User: The target is a DUF2057 family protein from Psychromonas, possibly a single domain of it: MKITGLLLSLAISPLAFSGEIIANNGISVLAVNGVKVESSFLSDNTIEVKDGKQQIAVRFSKKFDIDDNRFTESRPFLLNVDVNGKTTISTDKMYSAVQAGQKIQAGLNWYVTNDNGKYQVENPTELHGNGLLPYSDIEALIADTNRDNNIDVSSGTVKKVTTNSLIDEYRAATVEQKKQFKIWLINNETR

The starting design is a 94-residue minibinder: MELERRLAEYGITFERDPSGEIRFSIDAEVRKKLTDADVVILLVIAARQLGVSEEEVREAARKLYPALSAEEFDMLYARGRRLIDEFRARHRRQ

Where do they meet?

Model: All structures here are computed models, and all binding outcomes are predictions drawn from them, not measurements. Target F41, on a loop, lies against binder D36, V40, Y65, L68, E72 and L76. On another loop, target L132 and L133 meet binder L3, L7, Y10, L42, I45 and F87. On the target's strands, F71 touches binder A78 and R82, and E73 forms a salt bridge with binder R79, which is also near the like-charged target R59.

Each variant mutates the template, meaning the best binder so far.

User: Does E54D, in helix 4, make the binder weaker?

Model: Yes, it is predicted to be weaker. Binder E54 only grazes target N69, and with the shorter aspartate the binder cannot be placed reliably. So faint a contact does not explain the decline.

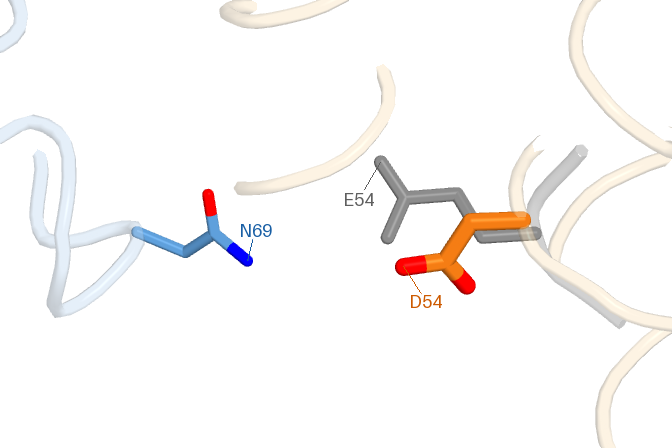
E54D overlaid on the template's pose near target N69, with the old side chain gray, the new one orange and target residues blue. Each close-up shows one of several predicted models, with close polar atoms joined by dashes; a bond that most other predictions lack is treated as absent in the text.

User: If we introduce I26L/D38E/M75F, should we expect an improvement?

Model: Yes, improvement is expected, and this becomes the template. In helix 5, M75 only brushes target S61, whereas phenylalanine rests against target L42, S61 and F71. In helix 3, D38 skims target S136, while the longer glutamate lies against it and forms a salt bridge with target K36. Binder A37 also gains contact with target F41. Position 26, in strand 2, has no lasting contact either way. Arriving together, the mutations cannot be credited separately.

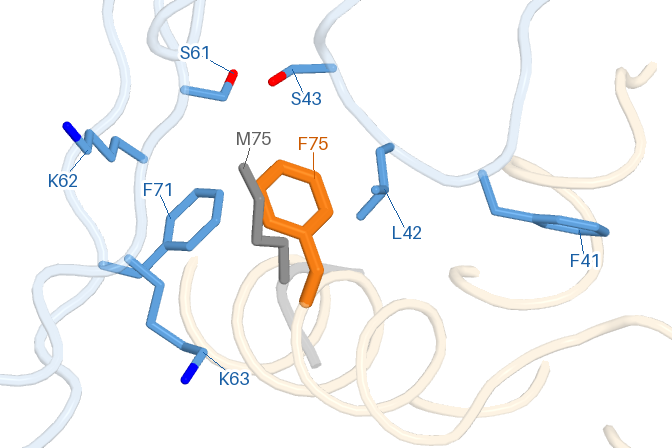
M75F with target L42, S61 and F71.

User: Would R6Y, in helix 1, be expected to bind less well than the template?

Model: Yes, weaker binding is predicted. Tyrosine, like arginine, only grazes target G131 and L132, so the ring adds bulk without useful packing. Binder R79 also stops lying against target E73, but the cause of the decline is unclear.

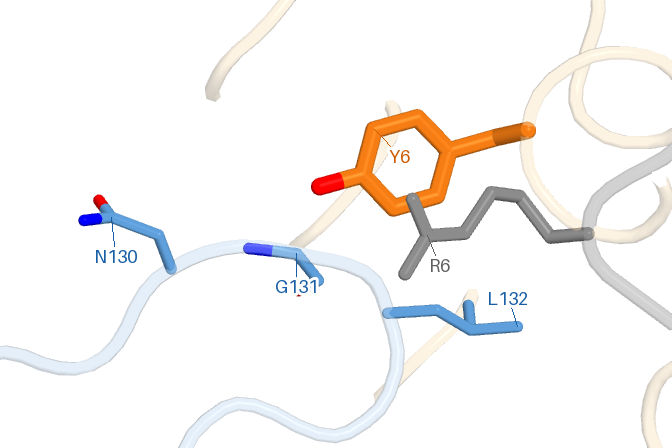
R6Y beside target G131 and L132.

User: Does F75L weaken the binder?

Model: Yes, in the prediction. Leucine keeps target F71 but loses target L42 and S61, and binder R79 slips off target F71. Leucine is hydrophobic too, but seems too small to span this patch as the ring does.

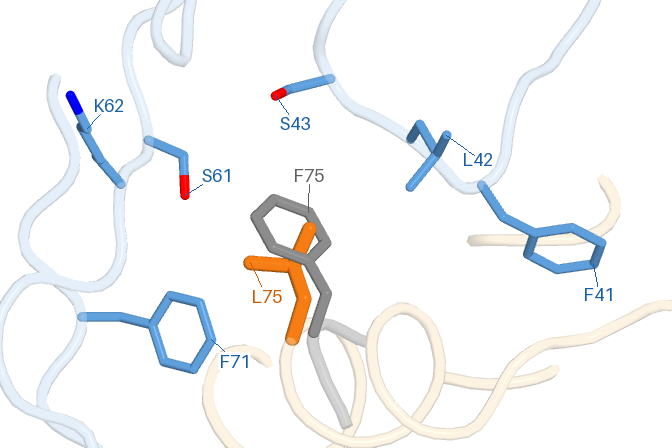
F75L among target L42, S61 and F71.

User: Should we expect Y10V/F75K/F87L to improve binding?

Model: No, expect a large decline, with no dependable placement of the binder. In the template, Y10 in helix 1 touches target L133, F87 in helix 5 touches target G131 and L132, and F75 covers its largely hydrophobic patch. Replacing these rings probably strips away packing, and lysine brings charge to a greasy surface, though each mutation's share is unknown.

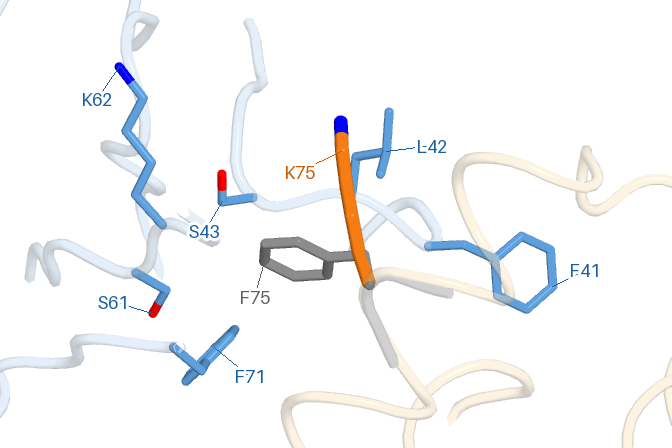
F75K overlaid on the template's pose near target L42, S61 and F71.

User: Is A37T/A78L predicted to bind less well?

Model: No, comparable binding is expected, and the template stays. In helix 3, A37 sits against target F41, while threonine only brushes F41 and target S39. In helix 5, leucine keeps the contact of A78 with target F71. The pose shifts: target L42 gains binder A67 but loses binder E72 and F75, and binder R79 packs less against target E73. The larger residues seem to rearrange the interface without net benefit.

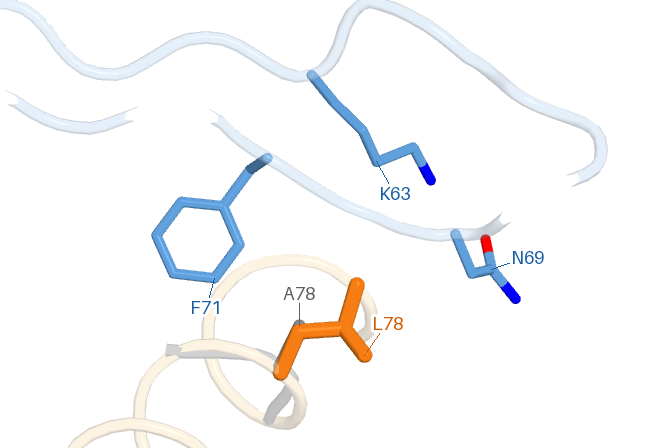
A78L near target K63, N69 and F71, with the template overlaid on the new pose.

User: Does F75N/R79K make it a weaker binder?

Model: Yes, it is predicted to be far weaker, and its position on the target becomes uncertain. Small, polar asparagine probably cannot replace the ring against target L42, S61 and F71. Lysine keeps the charge of R79, also in helix 5, but may not reproduce its contact with target F71 or its salt bridge to target E73. The two effects cannot be separated.

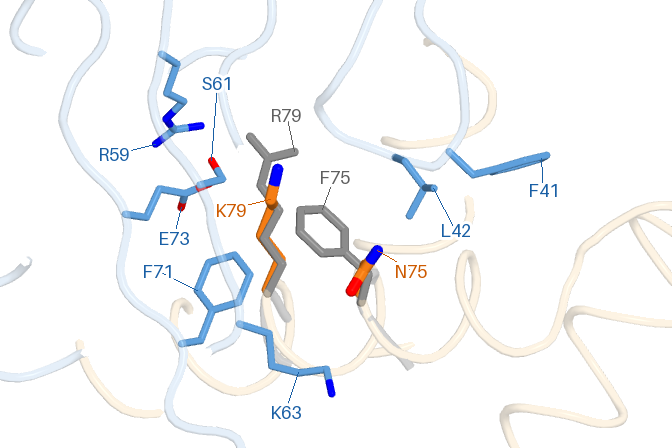
F75N/R79K overlaid on the template's pose near target L42, R59, S61, F71 and E73.

User: If we introduce R6A, should the binder improve?

Model: Yes, improvement is expected, and this is the new template. Where arginine skims target G131 and L132, alanine settles against L132. Taken with R6Y, this suggests that a small side chain fits this loop better than a bulky one. Binder R79 loses packing with target E73 in both variants, so that loss does not explain their opposite outcomes.

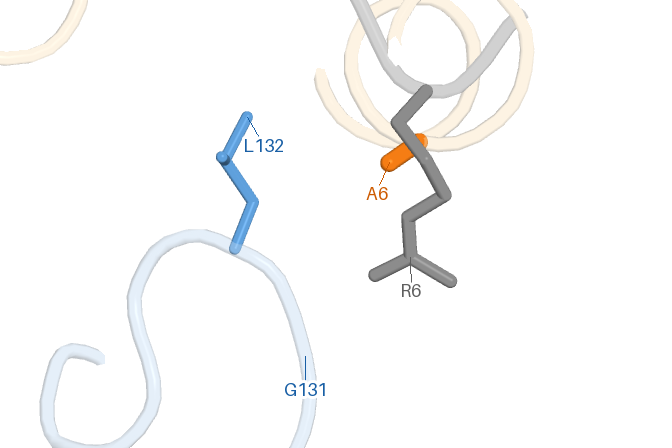
R6A beside target G131 and L132.

User: Would weaker binding be expected from E38Q/V40A/R90K?

Model: Yes, much weaker binding is predicted, in a different pose. Binder E38 gives up its salt bridge with target K36 and its contact with target S136. V40, also in helix 3, loses a light touch on target F41. R90, in helix 5, loses a hydrogen bond to the backbone of target G131. None of the replacements holds a lasting contact, and which loss matters most is unresolved.

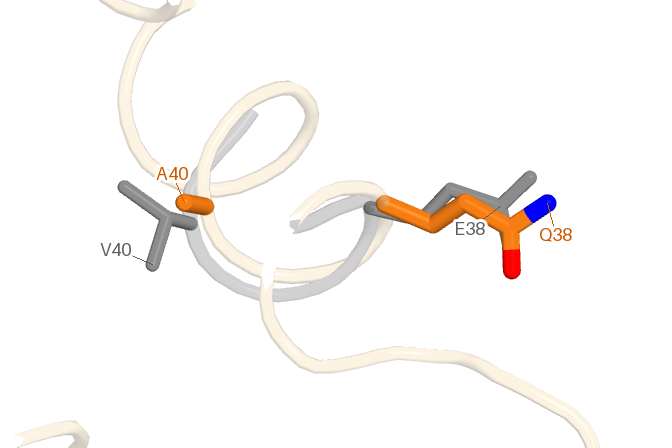
E38Q/V40A with the template overlaid on the new pose and no target residue close enough to draw.

User: Does A28P/R82F weaken the binder?

Model: No, it is predicted to be far stronger, and it becomes the template. In helix 5, R82 touches target F71 and hydrogen-bonds to the backbone of target F71 and E73. Phenylalanine gives up those bonds and lies across target F71, T72 and E73, where a flat ring may fit well. Position 28, in helix 2, has no lasting contact before or after, but proline could affect the binder's shape, so neither mutation gets sole credit.

Elsewhere, binder T35 gains target S39, and binder E38 gains target L133 while losing its salt bridge to target K36. Binder A6 leaves target L132, and binder R79 loses a hydrogen bond to target S61.

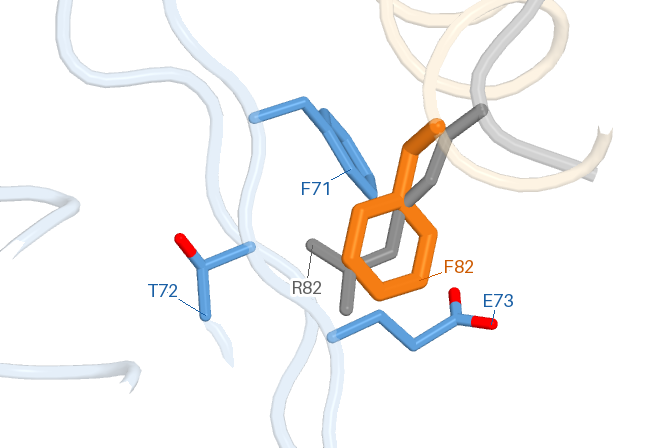
R82F with target F71, T72 and E73.

User: Should we expect an improvement from A37E?

Model: No, expect a decline. Glutamate keeps alanine's contact with target F41 and adds a hydrogen bond to the backbone of target L42. Binder V40 also gains F41, while binder T35 loses target S39. The cost of placing a charge beside a hydrophobic loop may outweigh the new bond.

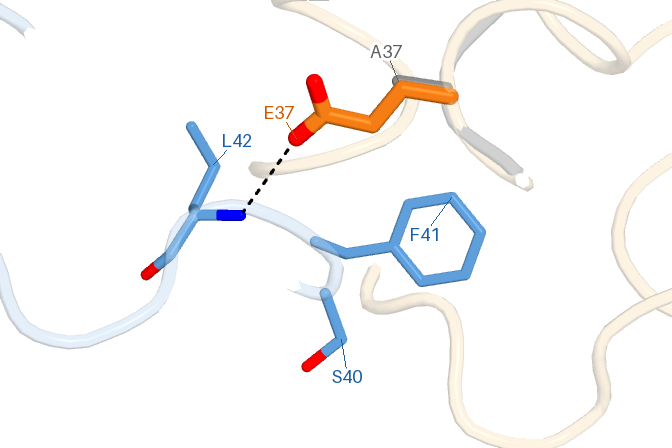
A37E near target S40, F41 and L42.

User: Would L34Y/D36E/L83F be expected to bind less well?

Model: Yes, weaker binding is predicted. The new rings turn faint contacts into closer ones: Y34, on a loop, meets target L133 and S136, and F83, in helix 5, meets target L133. However, E36 in helix 3 loses aspartate's contact with target F41, and binder Y65 and L68 leave F41 too. Binder T35 loses target S39, while binder F75 gains target F41 and binder E71 gains target L42. Disturbing the cluster around F41 plausibly costs more than the rings add.

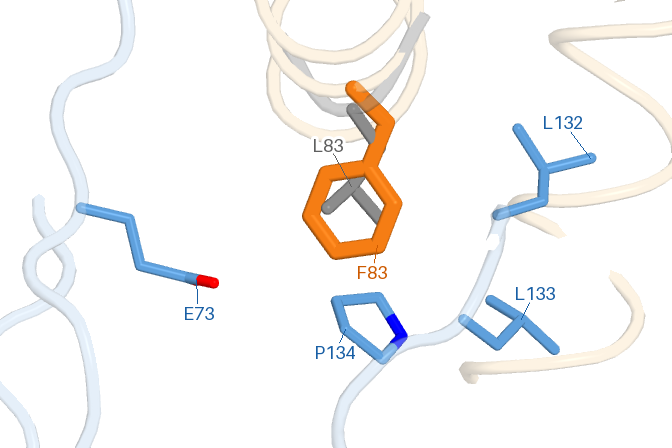
L83F near target E73, L132 and L133.

User: Does K63A, in helix 4, weaken the binder?

Model: No, predicted binding is about unchanged, and the mutation is not kept. Neither lysine nor alanine holds a contact with the target.

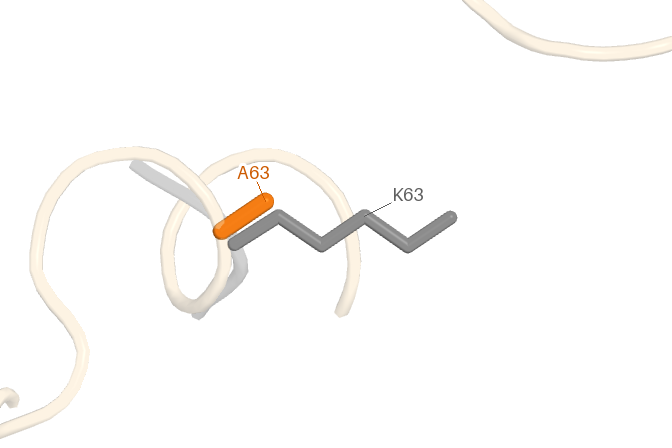
K63A, with no target residue close enough to draw.

User: If we introduce S25Q/K63A, should the binder improve?

Model: No, expect no meaningful change, so the template stays. Binder position 25, in strand 2, stays out of sustained contact with either side chain, as does position 63.

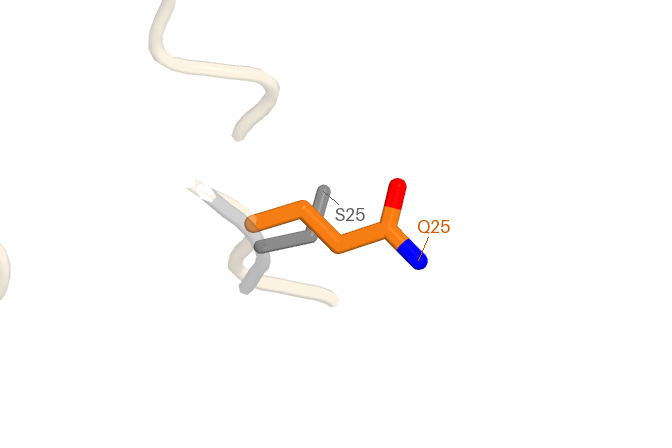
S25Q, with no target residue close enough to draw.

User: On the current template, is F75L predicted to bind less well?

Model: Yes, weaker binding is again expected. Leucine retains target F71 and loses target L42 and S61, so the ring appears to matter even with binder F82 present.

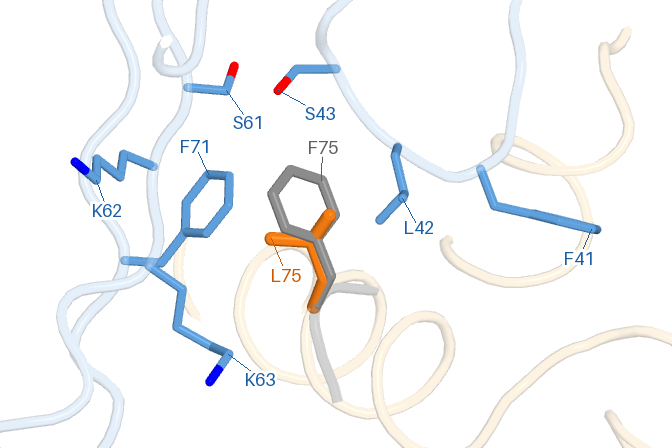
F75L among target L42, S61 and F71.

User: Does A67R/E72Q make the binder weaker?

Model: No, predicted binding is about the same, and the template stands. Loop position 67 has no lasting contact before or after. In helix 5, glutamine lies against target F41 and L42 as glutamate does, suggesting that this contact depends more on shape than charge.

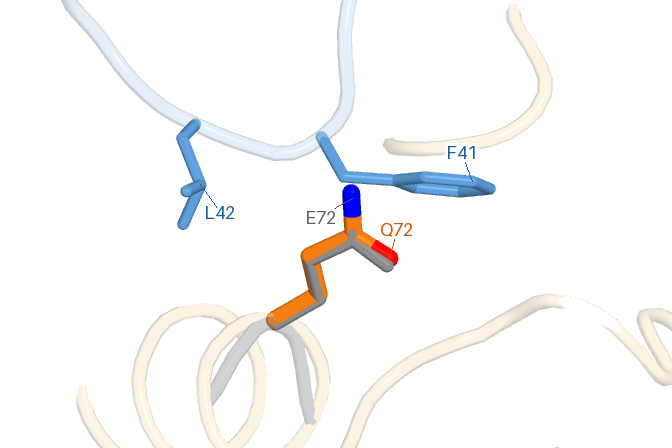
E72Q beside target F41 and L42.

User: Should we expect A37E/Y65F to improve the binder?

Model: No, expect a decline. E37 still touches target F41, but binder loop residue 65 loses that contact along with its hydroxyl. Binder T35 again leaves target S39, while binder R79 regains its hydrogen bond to target S61. Since A37E alone is also predicted to be weaker, the effect of Y65F is uncertain.

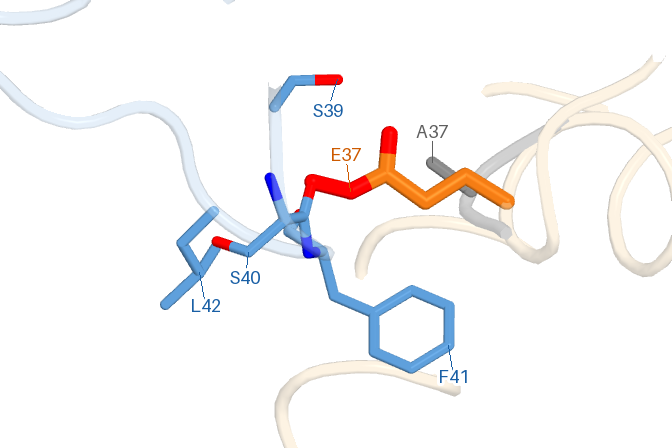
A37E near target S39, S40, F41 and L42.

User: Which design comes out best?

Model: The one carrying R6A/I26L/A28P/D38E/M75F/R82F. It has a confidently modelled interface and is predicted to bind far better than the start: MELERALAEYGITFERDPSGEIRFSLDPEVRKKLTDAEVVILLVIAARQLGVSEEEVREAARKLYPALSAEEFDFLYARGRFLIDEFRARHRRQ

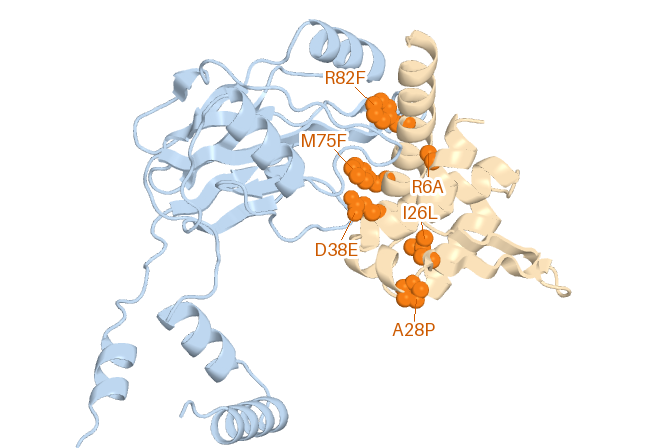
The final complex, with the target pale blue, the binder pale orange and side chains that differ from the start as orange spheres.

User: What does this target want from a binder?

Model: The predictions favor covering its exposed hydrophobic residues. The clearest case is phenylalanine at binder position 75, spanning target L42, S61 and F71. Phenylalanine at 82 extends that cover along target F71 to E73, though it appears only together with proline at 28.

Target F41 is held by binder D36, A37, Y65, L68, E72 and L76. Target L132 and L133 take the nonpolar surfaces of binder L3, L7, Y10, L42, I45 and F87, with E38 reaching target L133 and S136. Binder R79 pairs with target E73, and binder R90 bonds to the backbone of target G131. Both arginines seem worth keeping, although neither is changed alone.

The predictions favor alanine at binder positions 6 and 37, and tolerate the substitutions at 25, 63, 67 and 72. They argue against tyrosine at 6, glutamate at 37, aspartate at 54, smaller or polar replacements for F75, and added bulk that comes at the expense of the cluster around target F41.